Biochemist: What is the target, and where does the binder sit on it?

Structural biologist: It is an archaeal TATA-box-binding protein. The site combines helices, strands and proline-rich loops, and the binder is an antibody Fv. All the structures and binding outcomes we discuss are computed rather than measured.

Biochemist: Here is the target sequence: MVKMIRVNVSITNVSAERFWDARKPIPPIKINTNLNLVAVEKKKEDFLEVPFVLTVNYNPSIAQISMKGRAFVTGNKDEVGKIHKDYKEKKPPPPVIVQSISNVVFVESVLISRTLNIPPPIPLPTIPAKKPSEERPSKLDYTA

And here is the starting design: VH: EVTLKESGPALVKPTQTLTLTCTFSGFMFSDLFMYLGWIRQPPGKALEWLANIYLYNLKAYNPSLKNRLTISKDTSKNQVVLTMTNMDPVDTATYYCARSDGEKGLVWGQGTMVTVSS VL: DIQMTQSPSSLSASVGDRVTITCLASEDVSLYLAWYQQKPGKAPKLLIYAASNLQSGVPSRFSGSGSGTDYTLTISSLQPEDFATYYCQQQIWFPLTFGGGTKVEIK

In silico complex, binder last:
Amino acid sequence: MVKMIRVNVSITNVSAERFWDARKPIPPIKINTNLNLVAVEKKKEDFLEVPFVLTVNYNPSIAQISMKGRAFVTGNKDEVGKIHKDYKEKKPPPPVIVQSISNVVFVESVLISRTLNIPPPIPLPTIPAKKPSEERPSKLDYTA
Amino acid sequence: EVTLKESGPALVKPTQTLTLTCTFSGFMFSDLFMYLGWIRQPPGKALEWLANIYLYNLKAYNPSLKNRLTISKDTSKNQVVLTMTNMDPVDTATYYCARSDGEKGLVWGQGTMVTVSS
Amino acid sequence: DIQMTQSPSSLSASVGDRVTITCLASEDVSLYLAWYQQKPGKAPKLLIYAASNLQSGVPSRFSGSGSGTDYTLTISSLQPEDFATYYCQQQIWFPLTFGGGTKVEIK
Repeated sequence: MVKMIRVNVSITNVSAERFWDARKPIPPIKINTNLNLVAVEKKKEDFLEVPFVLTVNYNPSIAQISMKGRAFVTGNKDEVGKIHKDYKEKKPPPPVIVQSISNVVFVESVLISRTLNIPPPIPLPTIPAKKPSEERPSKLDYTA
Repeated sequence: EVTLKESGPALVKPTQTLTLTCTFSGFMFSDLFMYLGWIRQPPGKALEWLANIYLYNLKAYNPSLKNRLTISKDTSKNQVVLTMTNMDPVDTATYYCARSDGEKGLVWGQGTMVTVSS
Repeated sequence: DIQMTQSPSSLSASVGDRVTITCLASEDVSLYLAWYQQKPGKAPKLLIYAASNLQSGVPSRFSGSGSGTDYTLTISSLQPEDFATYYCQQQIWFPLTFGGGTKVEIK
């Protein structure tokens, strides 16, 4: 019955804007990404929530992406208690929580960047073009 | 095939500030959710974690050394920098840069030996 | 801080021996435990993650077990390339901490 901590992530708000005129050459850009863990909210003895905000800024004044959401964290009573206590003592949360949030918000930020025709917040691997036949693909090509 | 390379002085005098740079290559940001950290190992002794930095600017420090350590990154140069003030001969060690490997353990650089002596 | 106590601190063994190394955490580390192998002059190499999962490319003679505070690395049949120092590390609570190491030497 011993398990690792479970983290499920839900994005609740997305906003994004391209400021740069699409007809102009893109200048050299600097991408700044910040994740803010707003709070650690103990909801039950085995459950807590972590509201977060991710901001991606494309400088100078090229674009901005903002995502808000919550991480839902399930563990045993001692684990949940310690996470909450450590937060009150201004200690970093366990790496698994940050990693789980990051896994979800990165995929979404790449999708948003393609929608706005701006560079992805990090380089994507090159994938050979795959053209489905008239039959639909049976699987999605991404993991969130 | 992400590589990590530590660089910095091999010899530092007591009381000086040590600056170590970890330069990484490959798609560090394709592993998105990684942190990089510094670990040291005195000759013939155990490993000691020093600091971590996440791609999203979250930082964590070993509290026994917190007042002496600063970690930062420069994503335009693919570098993570550790600064350690007031060096002492007991700080003589091999200093390793390491990164997380997804949700697994660490992938380590080759390390750099730093000797602190007059 | 979570203290990680490895035992034994060193051992001598022959090729073919079964070797068991223990790692005791001062508080529950909830399976967030890794094992590393380090040879002289080299960086540590990941062997086991999440207490029991074998890292890709690591021989199947290595295995990890345990839960809570008590964790074990086992080498089922020691090989010449396995003479090294082994470290455990907990990966859930800050500061992240390593065990003191276990040196495995030729008998």

How do we keep track of residues?

Structural biologist: H: and L: mark the binder's heavy and light chains, and target residues have no prefix. Numbering is sequential along each chain. Every step is made on the best design so far and compared with it.

Biochemist: Does L:Y32->N, in CDR-L1, strengthen the binder's hold?

Structural biologist: No, predicted binding gets weaker. The tyrosine lies against M4, I5 and V96 and hydrogen-bonds to the backbone of I5, whereas asparagine only grazes V2. Nearby, L:L31 and L:A50 lose M4 as well. The short, polar side chain probably cannot replace a ring on this hydrophobic patch. The starting design stays.

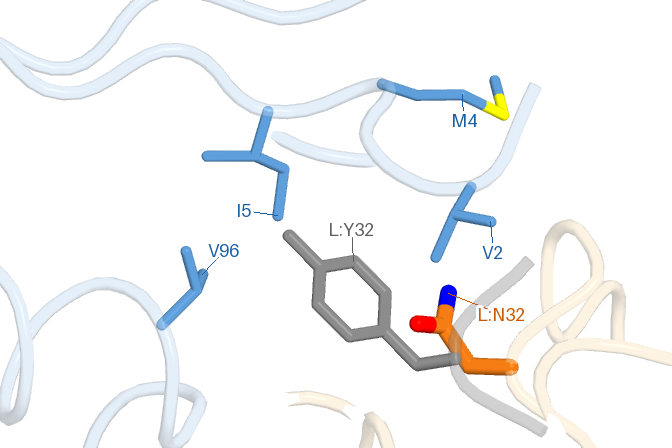
L:Y32->N near V2, M4, I5 and V96, with the old side chain gray, the new one orange and target residues blue. Only one of the repeated predictions is pictured each time, with dashes for its possible hydrogen bonds; the text counts only contacts that most of the models share.

Biochemist: Should H:L58->Y, in CDR-H2, be avoided?

Structural biologist: No, it boosts predicted binding. Tyrosine keeps leucine's contact with V98, on a helix, and also reaches L37, on a strand. Elsewhere, H:Y35 and H:Y54 gain P95 and H:L55 gains F106, although H:N57 loses its hydrogen bond to N34. The wider hydrophobic contact seems to outweigh the loss, and this becomes the best design so far.

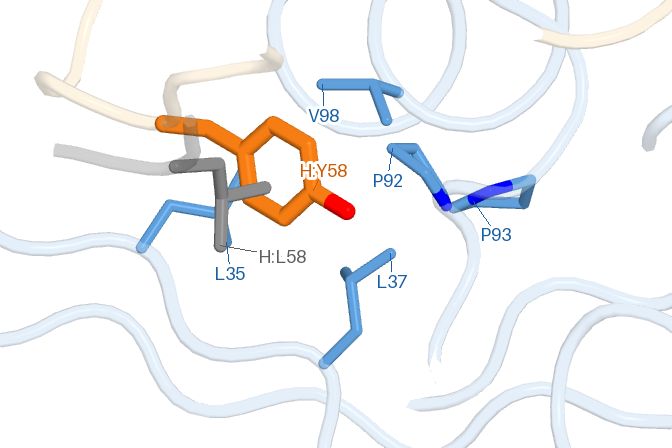
H:L58->Y with L35, L37, P92, P93 and V98.

Biochemist: Does the H:F29->L/H:Y58->L/H:A60->V variant bind more tightly or more loosely?

Structural biologist: More tightly, by prediction. The binder shifts, and the restored H:L58 meets L35 as well as L37 and V98. H:V60 adds V98 to alanine's contact with P92. In CDR-H1, H:L29 just brushes L124, as phenylalanine did I122. H:F27 also gains P125, and H:Y56 hydrogen-bonds to the backbone of P121. Leucine and valine may fit well together around V98, but no single edit can take the credit. All three carry forward.

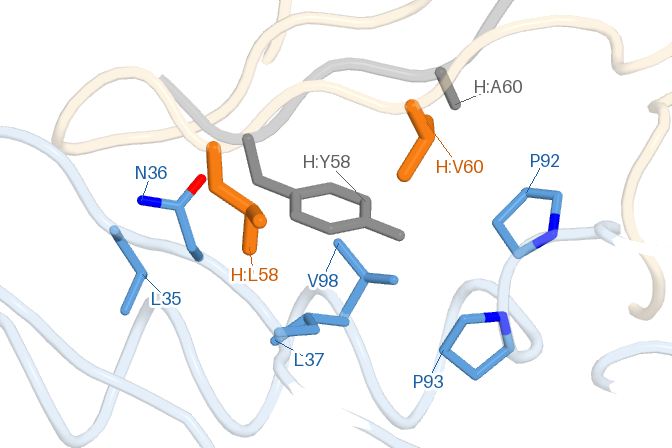
H:Y58->L/H:A60->V with L35, L37, P92 and V98.

Biochemist: Does H:Y56->I, in CDR-H2, strengthen the hold?

Structural biologist: No, modelled binding weakens. Tyrosine sits among T33, L54, V105, F106, S109 and P121, hydrogen-bonding to S109 and the P121 backbone, while its own backbone bonds to that of L35. Isoleucine touches T33, L35, L54, S102 and F106 but makes none of those bonds. Its branch next to the backbone may hinder pairing with the strand, and it no longer reaches V105 or P121. Tyrosine stays.

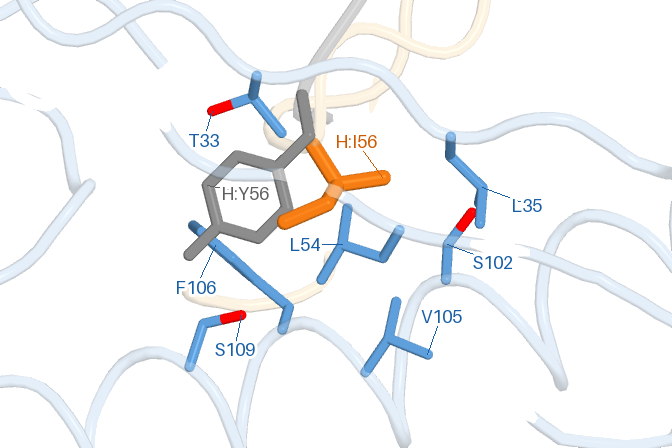
H:Y56->I with T33, L35, L54, V105, F106 and S109.

Biochemist: Should H:L32->F, in CDR-H1, be avoided?

Structural biologist: Yes, predicted binding drops. Leucine rests against F106 and P123, and phenylalanine keeps both while adding I122, so the contacts don't explain the result. The rigid ring may simply fit less comfortably. Leucine is retained.

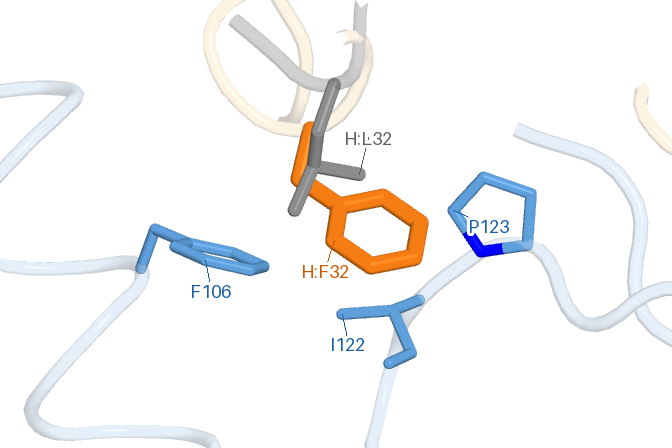
H:L32->F with F106, I122 and P123.

Biochemist: Is binding tighter or looser with H:F33->Y, next door?

Structural biologist: Neither; it is predicted to bind about as well. Both rings lie against N103 and F106. The backbone hydrogen bond to Q99 goes, while the light chain picks up contacts with E79 and K82. The shared ring probably does the work on this helix, with no net benefit from the hydroxyl. Phenylalanine stays.

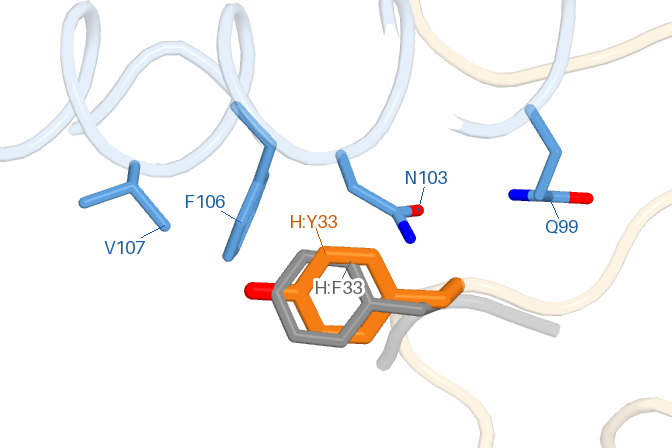
H:F33->Y with Q99, N103, F106 and V107.

Biochemist: Does H:N57->L, in CDR-H2, strengthen binding?

Structural biologist: No, computed binding gets far weaker. Asparagine hydrogen-bonds to the backbone of T33, which a leucine side chain cannot do. Leucine lies against S102 and V105 instead, the binder moves, and H:Y56 loses its bonds to the backbones of L35 and P121. I infer that the amide holds this loop in register with the strand, a job that extra hydrophobic contact cannot replace. The edit is dropped.

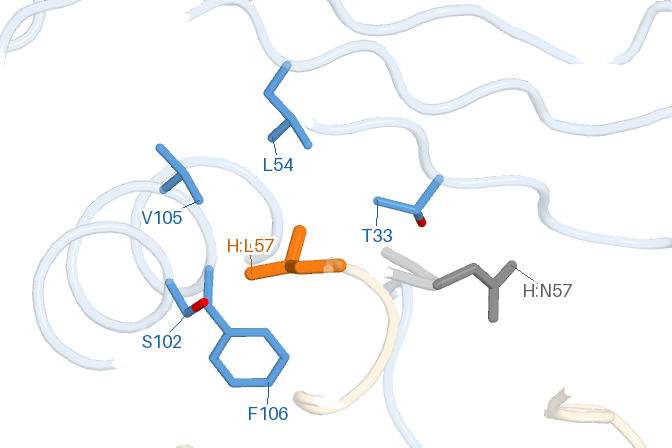
H:N57->L with T33, S102 and V105, the old binder laid onto the new pose.

Biochemist: Should L:D28->Q, in CDR-L1, be avoided?

Structural biologist: Yes, binding is expected to drop. Aspartate has no steady partner on the target, and glutamine only skims V2, N76, D78 and E79. The binder repositions, gaining light-chain contacts with M4 and E79 but losing the H:Y56 bond to P121 and the H:P63 contact with K91. The cost may therefore arise away from the edit. Aspartate stays.

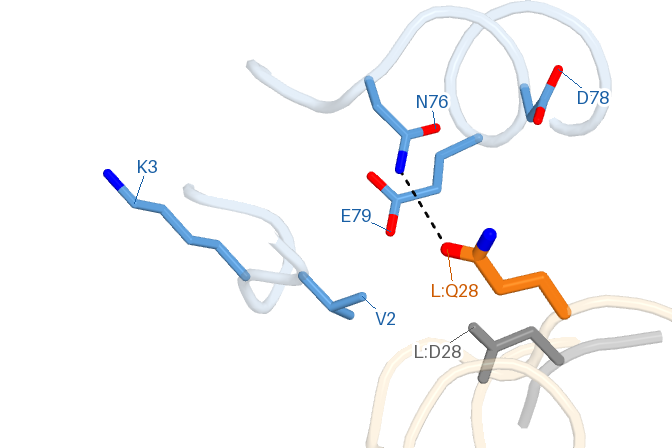
L:D28->Q with V2, N76, D78 and E79.

Biochemist: Does L:I92->D, in CDR-L3, make binding tighter or looser?

Structural biologist: Neither; the prediction is about the same. Isoleucine makes only glancing contact with P94 and P95, while aspartate forms a salt bridge with K3. Such a pair may do little more than repay the cost of taking water away from the charges. The edit is not kept.

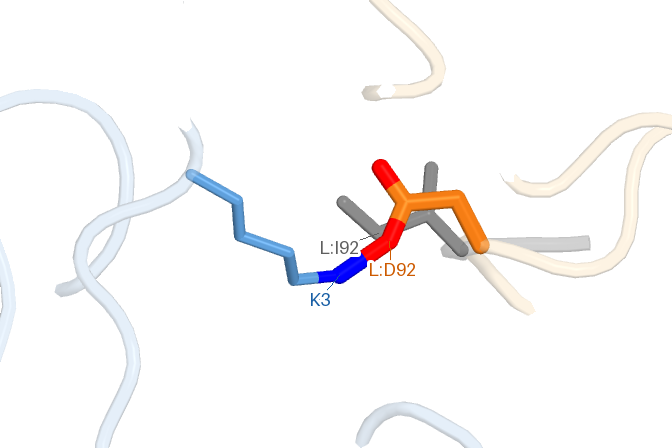
L:I92->D with K3.

Biochemist: Does H:F27->S/H:Y56->P/L:I92->L strengthen the hold?

Structural biologist: No, predicted binding gets weaker. In CDR-H1, serine scarcely reaches P125, where phenylalanine rested. H:P56 keeps T33, L54 and V105 but loses F106, S109, P121 and tyrosine's hydrogen bonds. L:L92 remains peripheral, and the binder shifts. Proline lacks a backbone NH and constrains the loop, so it is a plausible cause, but this step does not isolate it. None of the edits carries forward.

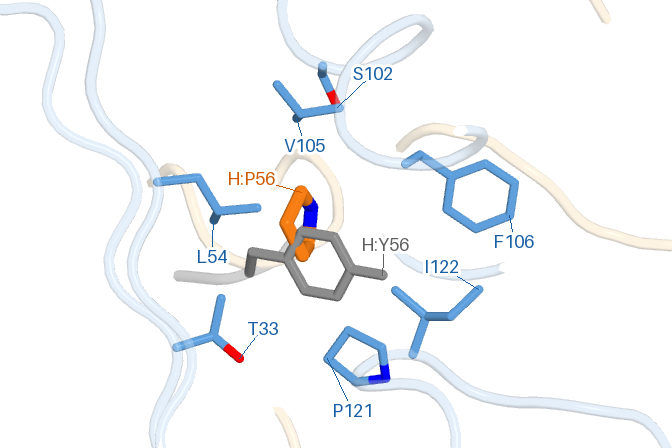
H:Y56->P with T33, L54, V105, F106 and P121.

Biochemist: Should H:F27->V be avoided?

Structural biologist: Not necessarily; it is predicted to be neutral. Valine leans on L124 where phenylalanine leaned on P125, apparently exchanging one hydrophobic contact on that loop for a comparable one. The best design so far keeps phenylalanine.

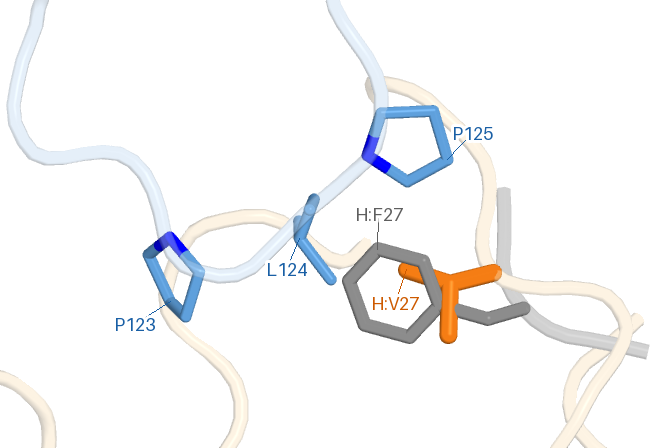
H:F27->V with P123, L124 and P125.

Biochemist: Does the H:L58->F variant bind more tightly or more loosely?

Structural biologist: More loosely, in the prediction. Phenylalanine retains L37 and V98 but gives up L35, and as the binder shifts, H:Y56 loses P121. Tyrosine was favored here earlier, so rings are not excluded outright. It had a hydroxyl, though, and different surroundings, including H:A60. With H:V60 also against V98, leucine may suit the space better, and it stays.

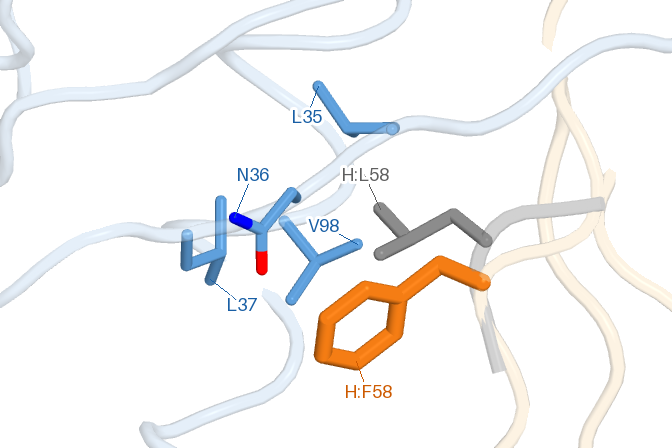
H:L58->F with L35, N36, L37 and V98.

Biochemist: Does H:Y56->L strengthen the hold?

Structural biologist: Yes, it strengthens predicted binding. Leucine gives up the hydrogen bonds to S109 and P121, but keeps the backbone pairing with L35 and adds a bond from its backbone to T33. It nestles among T33, L35, L54, V105, F106, P121 and I122, while the H:L55 backbone gains a bond to S102. The pocket seems to favor hydrophobic filling that preserves the L35 pairing, which both isoleucine and proline lost. Leucine branches one carbon farther out than isoleucine, which may make the difference. This is now the best design so far.

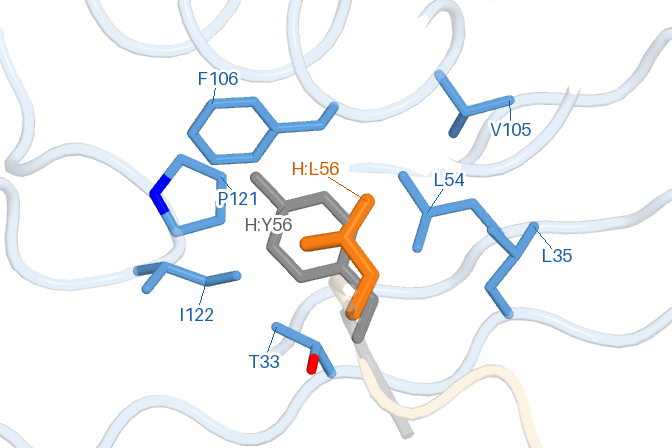
H:Y56->L with T33, L35, L54, V105, F106, P121 and I122.

Biochemist: Should L:L31->F, in CDR-L1, be avoided?

Structural biologist: Not necessarily; modelled binding hardly changes. Neither side chain has a lasting contact with the target in this pose, so the larger ring presumably has nothing to bury itself against. Leucine stays.

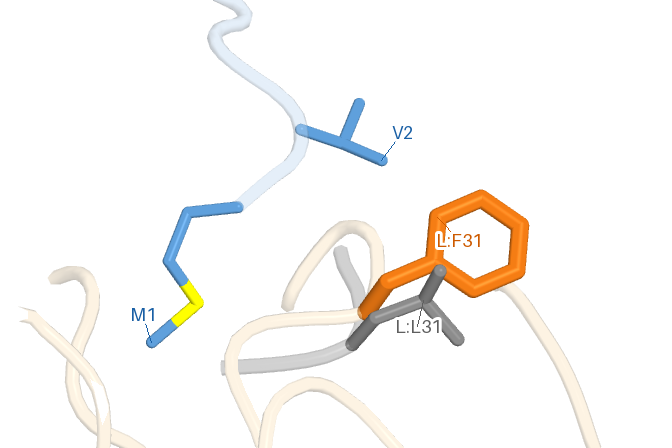
L:L31->F with M1 and V2.

Biochemist: Is binding tighter or looser with H:M28->S, in CDR-H1?

Structural biologist: Neither; it is expected to bind about as well. Methionine and serine both merely brush P125. Since they differ so much in size and polarity, this side chain probably contributes little. The edit is not carried forward.

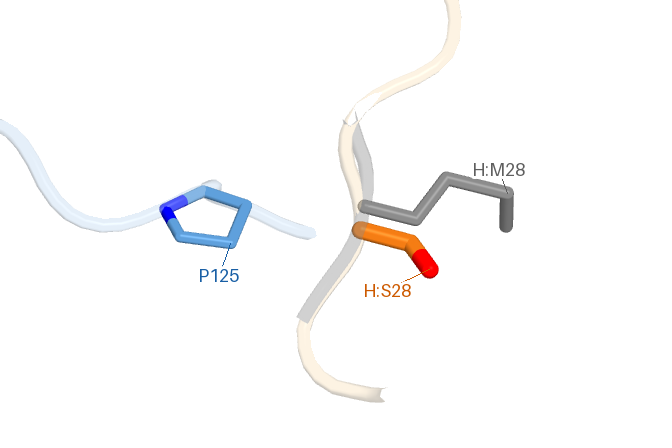
H:M28->S with P125.

Biochemist: Does H:L55->N, in CDR-H2, strengthen binding?

Structural biologist: No, predicted binding stays roughly where it was. Asparagine keeps both the backbone hydrogen bond to S102 and the contacts with F106 and I122. The two residues are similar in shape, so backbone placement may matter more here than polarity. Leucine remains.

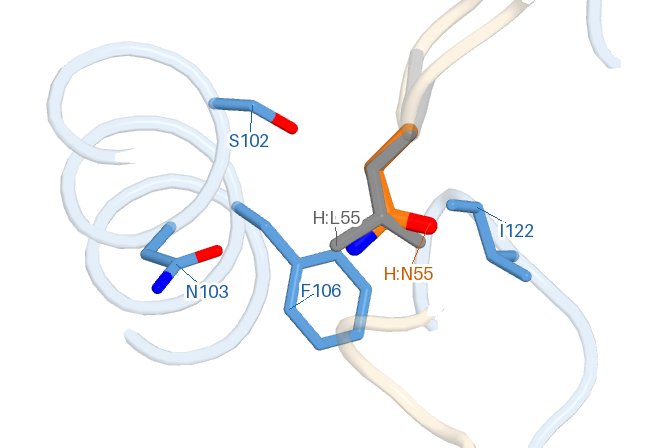
H:L55->N with S102, F106 and I122.

Biochemist: Should L:L31->D be avoided?

Structural biologist: Not necessarily; it is computed to be neutral. Leucine has no steady contact, and aspartate only grazes M1 and V2. Together with the phenylalanine result, that suggests a tolerant position at the rim of the interface. The edit is not kept.

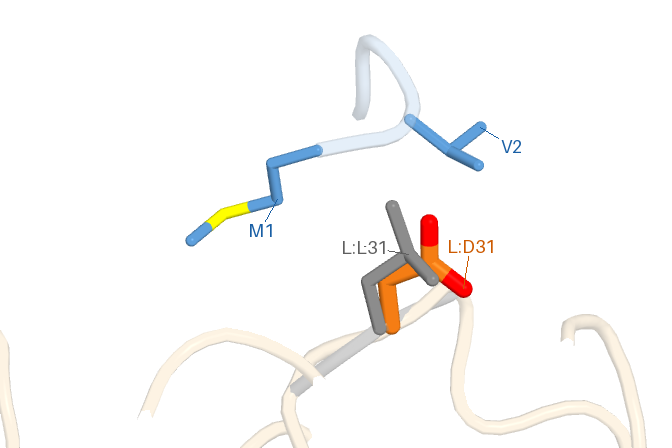
L:L31->D with M1 and V2.

Biochemist: Which design is best overall?

Structural biologist: The one carrying H:F29->L/H:Y56->L/H:A60->V, with H:L58 as at the start and the light chain unchanged. It is predicted to bind far better than the starting design, and its interface is modelled with confidence.

Its sequence is: VH: EVTLKESGPALVKPTQTLTLTCTFSGFMLSDLFMYLGWIRQPPGKALEWLANIYLLNLKVYNPSLKNRLTISKDTSKNQVVLTMTNMDPVDTATYYCARSDGEKGLVWGQGTMVTVSS VL: DIQMTQSPSSLSASVGDRVTITCLASEDVSLYLAWYQQKPGKAPKLLIYAASNLQSGVPSRFSGSGSGTDYTLTISSLQPEDFATYYCQQQIWFPLTFGGGTKVEIK

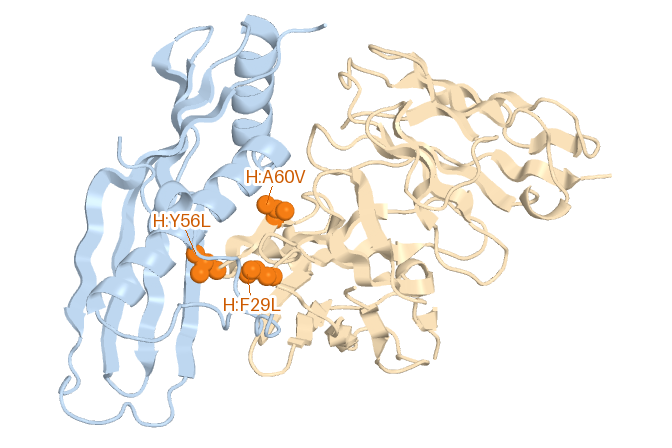
The whole final complex, with the target pale blue, the binder pale orange and side chains that differ from the start as orange spheres.

Biochemist: So what does this target want from a binder?

Structural biologist: The predictions favor a CDR-H2 loop that pairs with the strand at T33 and L35 while filling the hydrophobic space beside the helix. That means H:L56 in the pocket, the hydrogen-bonding amide of H:N57 at T33, and aliphatic H:L58 and H:V60 around V98, although the valine is never tested alone. In CDR-H1, they favor H:L32 over a ring against F106, and accept either H:F33 or H:Y33.

In the light chain, L:W93 and L:F94 cover the proline-rich loop around P94, and L:D1 and L:E27 pair with K91 and K82, but no step tests these. Positions H:28, H:55, L:31 and L:92 tolerate changes in polarity, and H:27 accepts valine.

The predictions argue most strongly against leucine at H:57. They also disfavor isoleucine and possibly proline at H:56 and, in the designs where they are tried, phenylalanine at H:32 or H:58, asparagine at L:32 and glutamine at L:28. Overall, they favor hydrophobic side chains that fit without disturbing the hydrogen bonds to the target's strand.